# Substitutions in a nanobody designed against a bacterial DUF1259 protein

The target is a bacterial protein containing a DUF1259 domain, and the sequence used may be just one domain of it. The site spans a helix near the C-terminus, the loop that follows, and neighboring strands and loops. The binder is a nanobody of 116 residues. All structures and binding effects here are computed, not measured.

Target sequence: MFSVPAMGVATAINLQATGATTAVATGDFVLIASEENPVARALRANGIAVTALHSHMLNENPRLLFMHFWGEGDAVKLARGLRAALDQMDIKRT

Starting nanobody: QVQLVESGGGLVQPGGRLRLSCAASGFTSDIFKMQWYRQSPGTERELVAAIYNIINLPDYGDSVKGRFTISRDNAKTTVYLEMNSLKPEDTATYYCSAIVNRVEYWGRGTQVTVSS

Co-folded model of the target and the binder:
């Protein structure tokens, strides 16, 4: 039985335990263009790989980007890395 | 109609406890982040605590770390602030904030007074 993925344009994060202190982080960030590099830098700095990046197909303003990620390792470090990436999503865009 | 309504403020003695609530309603998109700020007269608003809806790893201001706890209900429309070991310097108006689609919304605030 496959999990039904979340449908829509919202950021999705899955952090699943694989051991007492270890986990796998997967999902995607829904970003505007100015957020792309800061979010990618935060993910990479915390050992989380950016696995794909593609544009949303709708005629939107601002244009949305989907950034897929994957990481594994220490659960606390992964969670802190994901929070660091979320912190880069600026709320004061024009 | 978008609305954030804080409750739970009041007068408490030093060393006491309070629980603040912030109920969000009228949002048509998922809430990205909910936050507590506080402000004393003559000062700028200060971040007290924050939590992202999508990940349970709260952040706290240095002055409240270890004493306050932010949490949310299962529906993720109400955020709480458990305030323990209260001090006179915690006296302030406490404001709830929500970030939705990169726009920040504010409640009207609730007064907390810590006085002997």
């Amino acid at each position: 039985m496959f999990s039904v993925p979340a449908m829509g344009v919202a950021t999705a994060i899955n952090l699943q335990a694989t051991g007492a202190t270890t986990a796998v982080a997967t999902g995607d960030f829904v970003l505007i263009a100015s957020e792309e590099n800061p979010v990618a830098r935060a993910l990479r700095a915390n050992g989380i790989a950016v696995t794909a990046l593609h544009s949303h197909m709708l005629n939107e303003n601002p244009r949305l980007l989907f950034m897929h990620f994957w990481g594994e390792g220490d659960a606390v470090k992964l969670a802190r890395g994901l929070r660091a990436a979320l912190d880069q999503m600026d709320i004061k865009r024009t | 109609q978008v609305q954030l309504v804080e409750s739970g403020g009041g007068l408490v003695q030093p060393g006491g406890r309070l629980r603040l609530s912030c109920a969000a309603s009228g949002f048509t998109s998922d809430i990205f982040k909910m936050q507590w700020y506080r402000q004393s007269p003559g000062t700028e608003r200060e971040l007290v605590a924050a939590i992202y809806n999508i990940i349970n790893l709260p952040d706290y201001g240095d002055s409240v770390k270890g004493r306050f706890t932010i949490s949310r209900d299962n529906a993720k429309t109400t955020v709480y602030l458990e305030m323990n070991s209260l001090k006179p310097e915690d006296t302030a108006t406490y404001y709830c904030s929500a970030i939705v689609n990169r726009v920040e919304y504010w409640g009207r605030g609730t007064q907390v007074t810590v006085s002997s």

Numbering is sequential along each chain, not by an antibody scheme. Substitutions are always in the binder, and each mutant is compared with the baseline, the best design so far.

(1) K33R+Y52N+L57I. In CDR1, Lys33 grazes target Asp87. In CDR2, Tyr52 lies against target Arg83 and Leu86 and hydrogen-bonds to Asp87, while Leu57 covers Ala79, Arg80 and Arg83. Judged against the baseline, the set confers greatly diminished predicted binding. No reliable complex emerges. Losing the tyrosine ring may contribute, but the substitutions cannot be separated.

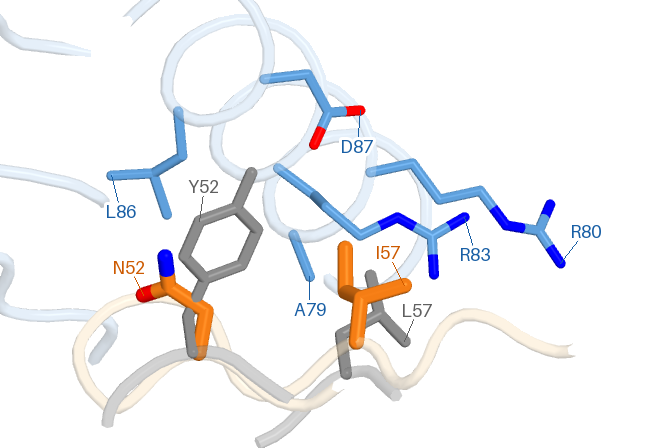
Y52N and L57I overlaid on the baseline pose near target Arg83, Leu86 and Asp87, with old side chains gray, new ones orange and target residues blue. Each close-up shows one of several predicted models, with close polar atoms joined by dashes; the text goes by what most predictions agree on, which may be fewer bonds.

(2) I55M. Ile55, in CDR2, rests on Ala79 and Leu82 of the target helix. In this model, the mutant appears about as good at binding as the baseline, which stays. Methionine keeps Leu82 and trades Ala79 for Ile13 and Leu86, apparently an even exchange of nonpolar contacts.

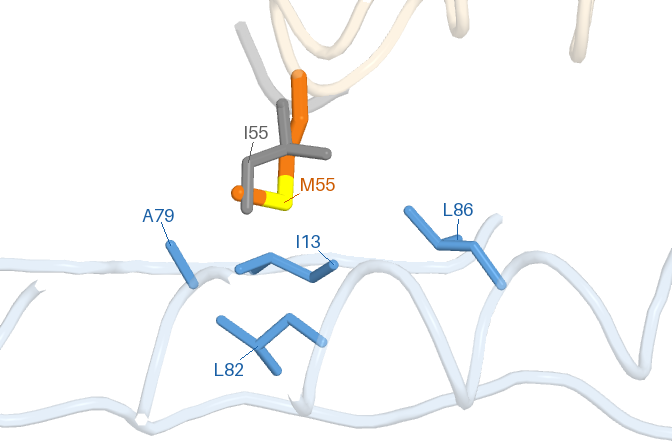
I55M beside target Ile13, Ala79, Leu82 and Leu86.

(3) L57I+I99V+R102Q. Leu57 sits on the target helix, and Ile99 in CDR3 touches target Ile91. Arg102, also in CDR3, lies along target Ile32, hydrogen-bonds to the Val30 backbone and forms a salt bridge with Glu35. Predicted binding goes down sharply, and the binder's placement becomes uncertain. Glutamine cannot form the salt bridge, though either other substitution could share responsibility.

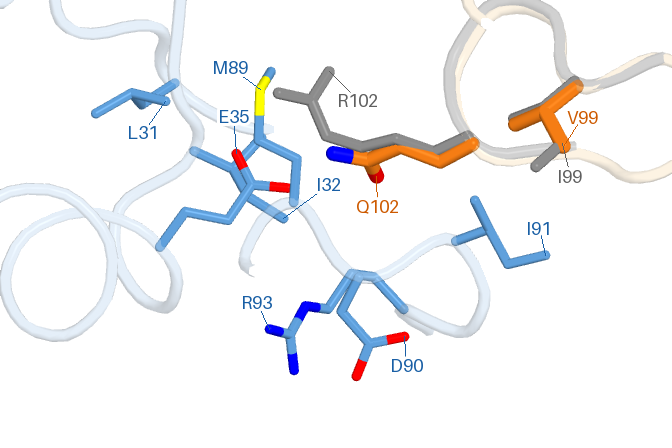
R102Q and I99V overlaid on the baseline pose near target Ile32, Glu35 and Ile91.

(4) R102I. Only Arg102, the partner of target Val30, Ile32 and Glu35, is replaced. With isoleucine in place, the modelled binder plausibly binds far worse, and it has no dependable position. A short hydrocarbon side chain offers neither charge nor hydrogen bonds, suggesting that nonpolar contact alone is insufficient here.

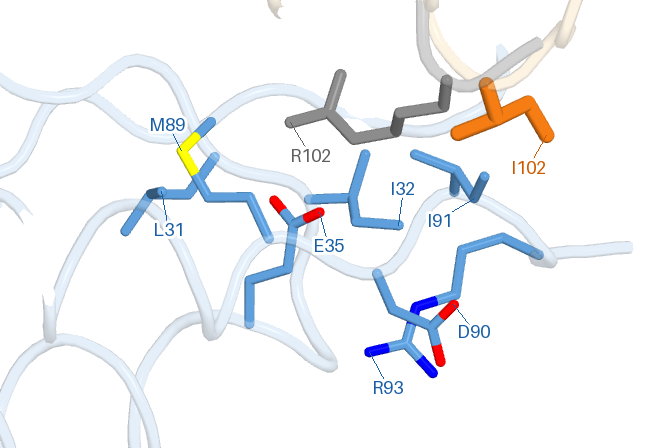
R102I overlaid on the baseline pose near target Ile32 and Glu35.

(5) I54T. Ile54, in CDR2, contacts target Thr11, Ala12, Ile13 and Leu86. With this substitution, the binder's hold is predicted to tighten, and the mutant becomes the baseline. Threonine touches only Thr11 and Ile13, so added contact does not explain the gain. A smaller, more polar side chain may fit better where this target loop meets a strand.

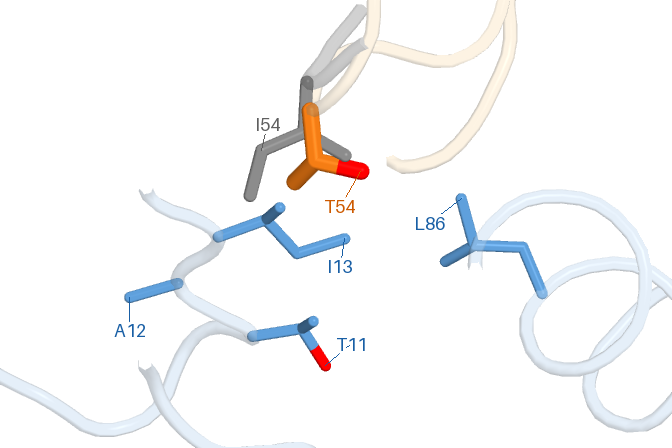
I54T beside target Thr11, Ala12, Ile13 and Leu86.

(6) Y52S. Tyr52 spans target Arg83 and Leu86 and hydrogen-bonds to Asp87. Were the binder to take on serine, the expected result would be a large loss of binding. The complex cannot be modelled with confidence. Serine retains a hydroxyl but probably lacks both the reach to use it and the bulk to cover the helix.

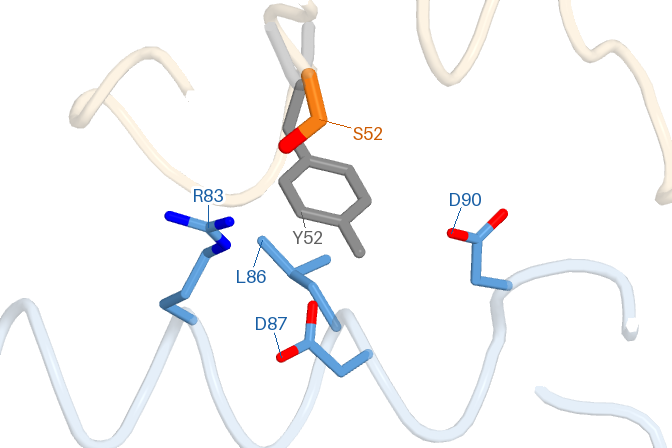
Y52S overlaid on the baseline pose near target Arg83, Leu86 and Asp87.

(7) Q35E+I99M+E104N. Gln35 in CDR1 hydrogen-bonds to target Arg93. Ile99 and Glu104 in CDR3 touch target Ile91, and Glu104 also forms a salt bridge with Arg93. Relative to the baseline, the combination confers much weaker predicted binding. The binder's new Glu35 sits near the like charge of target Asp90, Met99 moves to Asp90, and Asn104 makes no lasting contact. Framework Tyr37 also loses its hydrogen bond to Arg93. Repulsion and lost polar bonds probably both contribute.

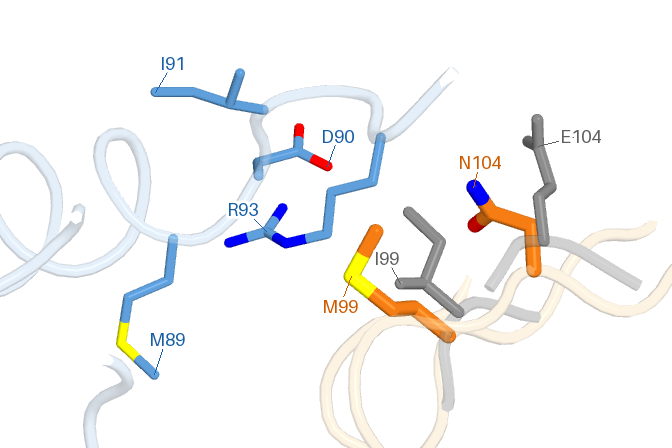
I99M and E104N near target Asp90, Ile91 and Arg93.

(8) I99P. Ile99 makes a nonpolar contact with target Ile91. In this model, proline appears to leave the binder far worse at binding, with no trustworthy arrangement of the two chains. Proline restricts the backbone and removes its amide hydrogen, so it may distort CDR3 as well as weaken that contact.

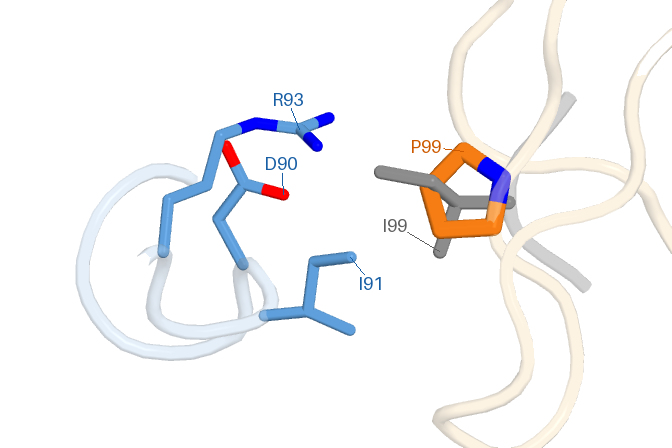
I99P overlaid on the baseline pose near target Asp90, Ile91 and Arg93.

(9) T54S+I55M+L57F. In this baseline, Thr54 touches target Thr11 and Ile13, Ile55 touches Leu82 and Leu86, and Leu57 touches Ala79 and Arg83. Predicted binding goes up, and all three substitutions are carried forward. Ser54 keeps the same partners, Met55 adds target Ile13, Leu15, Ala79 and Arg83, and Phe57 adds Arg80, although binder Arg102 loses its bond to the Val30 backbone. Fuller coverage of the helix and adjacent strand is a likely cause. I55M alone was neutral earlier, and no single substitution can be credited.

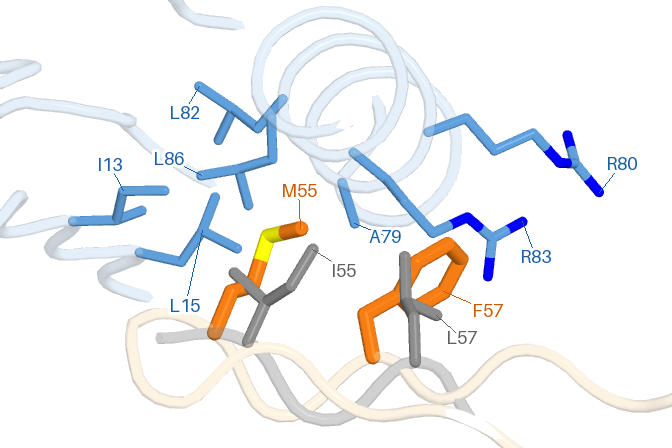
I55M and L57F against target Ile13, Leu15, Ala79, Arg80, Leu82, Arg83 and Leu86.

(10) D30S+F32Y+F57I. In CDR1, Asp30 touches target Ala10 and Phe32 rests on Leu86 and Met89. Phe57 covers target Ala79, Arg80 and Arg83. With these substitutions in place, the modelled binder plausibly binds much more weakly. Ser30 only brushes Ala10, while Tyr32 keeps its partners and hydrogen-bonds to the Leu86 backbone. Ile57 retains only Ala79, losing the backbone hydrogen bond to Arg83, and binder Tyr37 releases Arg93. These losses seem to outweigh the gains, which include a salt bridge from binder Asp59 to Arg83.

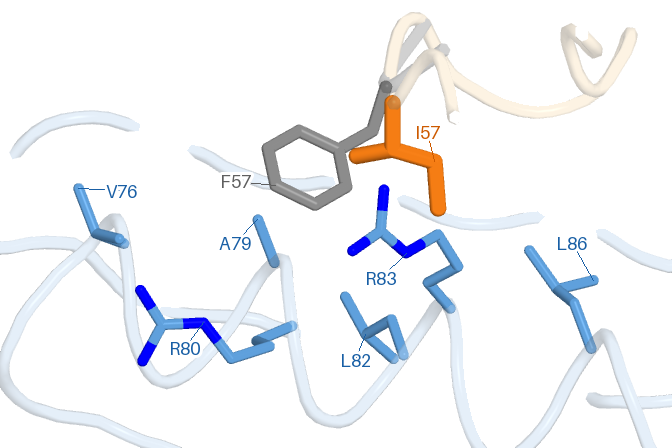
F57I near target Ala79, Arg80 and Arg83.

(11) D30S+Y52F+I99F. Asp30 meets target Ala10, Ile99 meets Ile91, and Tyr52 hydrogen-bonds to both the side chain and backbone of Asp87. With this set present, the binder's hold is predicted to loosen greatly, and no well-defined complex forms. Phe52 lacks the hydroxyl for those bonds, but the other substitutions prevent a clean test of its importance.

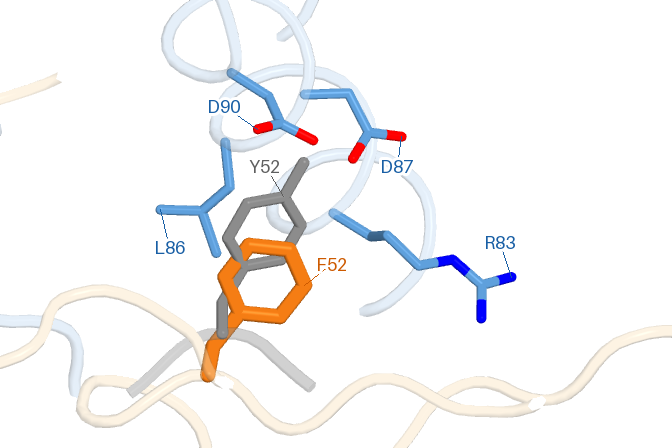
Y52F near target Arg83, Leu86 and Asp87.

(12) K33D+S54D+R102Y. Lys33 now forms a salt bridge with target Asp90, Ser54 touches Thr11 and Ile13, and Arg102 pairs with Glu35. Were the binder to adopt this set, the predicted result would be a severe loss of binding. Its position is unresolved. Replacing both positive residues and adding acids probably suits these acidic partners poorly, though individual effects are unknown.

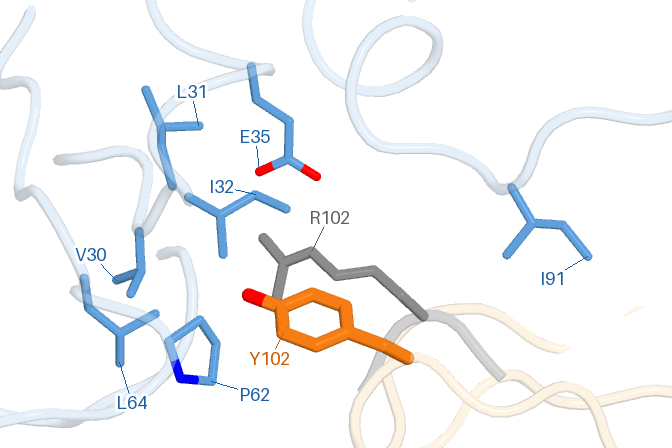
R102Y overlaid on the baseline pose near target Val30, Ile32 and Glu35.

(13) Y52D. Tyr52 still covers target Arg83 and Leu86 and bonds to Asp87. Judged against the baseline, aspartate confers greatly reduced predicted binding, without a credible docking position. As with serine, the ring and its reach are gone, and the new negative charge may also repel Asp87.

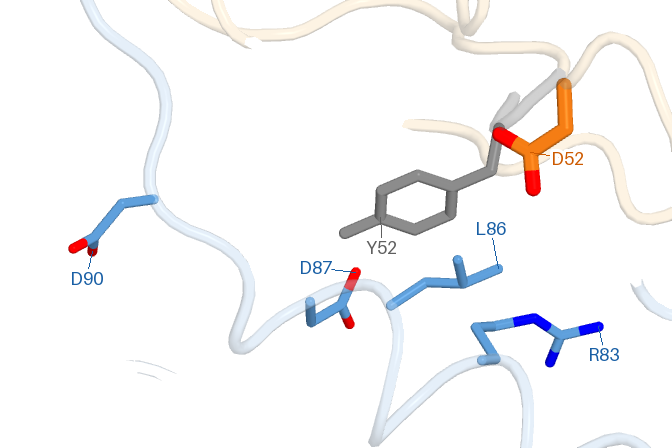
Y52D near target Arg83, Leu86 and Asp87.

(14) S54L+M55I+F57I. Ser54 touches target Thr11 and Ile13, Met55 bridges strand and helix, and Phe57 lies along the helix. In this model, the set appears to leave the binder worse at binding. Leu54 and Ile57 keep their predecessors' partners, but Ile55 loses target Ile13 and Leu15. Binder Asp30 and Tyr37 lose contacts, while Asp59 and Arg102 gain some. Reduced strand coverage or extra bulk at position 54 may explain the decline.

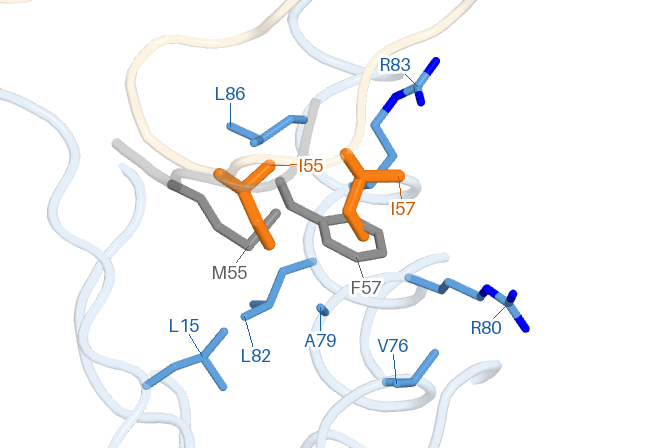
M55I and F57I near target Leu15, Ala79, Leu82, Arg83 and Leu86.

(15) F32N+F57L+I99F. Phe32 covers target Leu86 and Met89, Phe57 covers Ala79, Arg80 and Arg83, and Ile99 touches Ile91. Computed binding goes down steeply. The binder shifts: Asn32 has no stable partner, Leu57 only skims the target, and Phe99 meets Asp90. Binder Lys33 gains a salt bridge to Asp87, but Asp30, Tyr37 and Tyr52 lose interactions. Removing both aromatic rings from the helix region may unseat the binder.

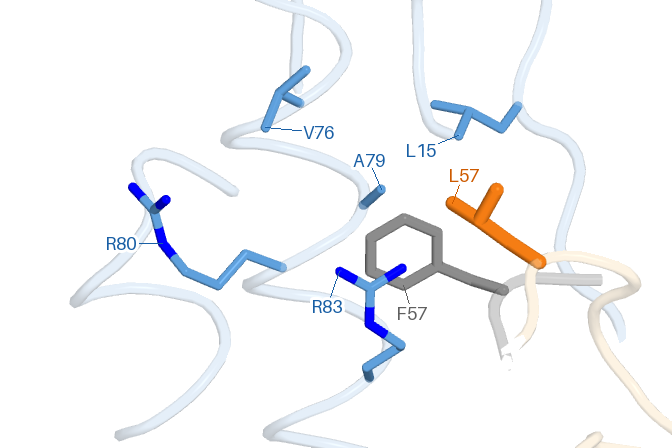
F57L near target Leu15, Ala79 and Arg83.

(16) R102P. Arg102 lies along target Ile32 and pairs with Glu35. With proline there, the modelled binder plausibly binds far less well, and its placement is unreliable. The parallel with R102I suggests that the long, positive side chain matters, and proline may additionally strain the loop.

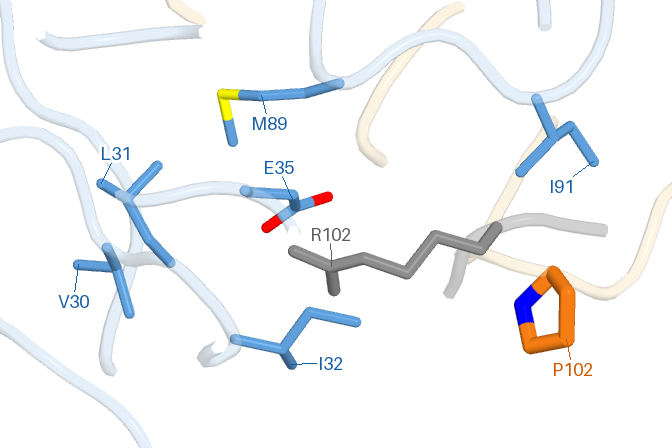
R102P near target Val30, Ile32 and Glu35.

(17) K33T. Lys33 forms a salt bridge with target Asp90. With threonine present, the binder's hold is expected to loosen sharply, and no convincing complex is found. Threonine is short and uncharged, so the lost ion pair is the likely cause.

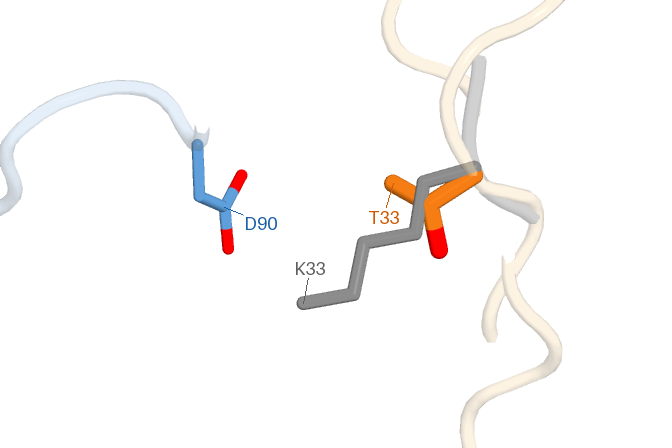
K33T overlaid on the baseline pose near target Asp90.

(18) M55L. Met55 contacts target Ile13, Leu15, Ala79, Leu82, Arg83 and Leu86. Were the binder to take on leucine, the predicted result would be improved binding, so this substitution is kept. Leu55 gives up Leu15 and Ala79 but retains the rest, and binder Phe57 gains target Val76. Leucine may fill the space between strand and helix with less flexibility than methionine, while still reaching Ile13, which isoleucine did not.

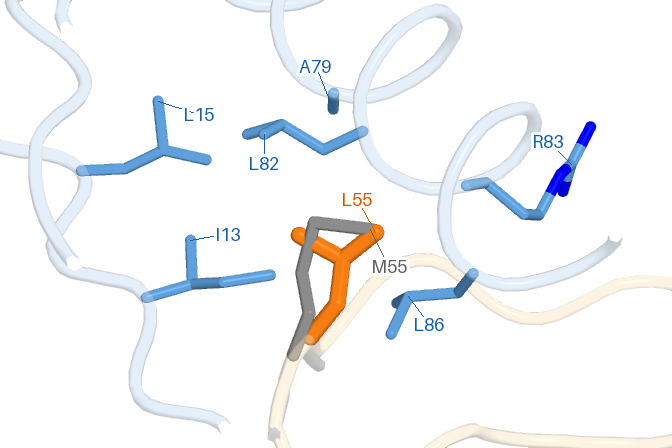
M55L among target Ile13, Leu15, Ala79, Leu82, Arg83 and Leu86.

Mutant 18 is the best design overall. It differs from the start by I54S+I55L+L57F, all in CDR2, and is predicted to bind far better, with a confidently modelled interface.

Final nanobody: QVQLVESGGGLVQPGGRLRLSCAASGFTSDIFKMQWYRQSPGTERELVAAIYNSLNFPDYGDSVKGRFTISRDNAKTTVYLEMNSLKPEDTATYYCSAIVNRVEYWGRGTQVTVSS

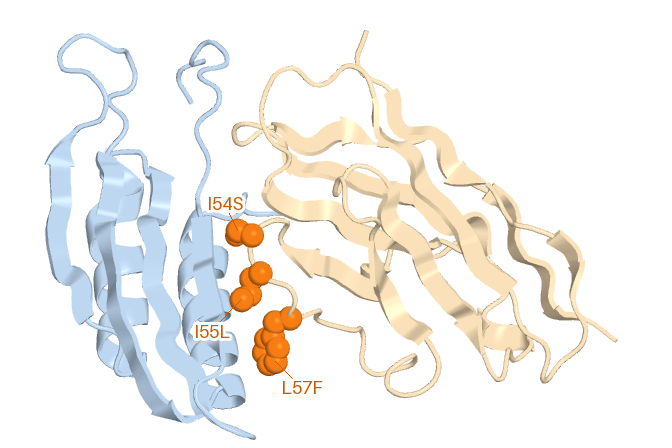
The final complex, with the target pale blue, the binder pale orange and side chains that differ from the start as orange spheres.

The predictions favor a binder that covers the target helix with nonpolar and aromatic side chains and matches the surrounding charges. Binder Tyr52 supplies a ring over target Arg83 and Leu86 and hydrogen bonds to Asp87. Position 54 suits a small, neutral residue, and position 55 suits leucine between target Ile13, Leu82 and Leu86. Phenylalanines at 32 and 57 and the small residue serine at 54 belong to the best design, although these were tested only in combinations.

Around this core, the predictions favor binder Lys33 opposite target Asp90, Arg102 opposite Glu35, and Ile99 against Ile91. Binder Gln35, Tyr37 and Glu104 give target Arg93 its polar partners. They disfavor small residues at 52, loss of the positive charge at 33 or 102, and proline at 99 or 102. Evidence from combined substitutions also argues, less firmly, against isoleucine at 57 and acidic side chains near target Asp90.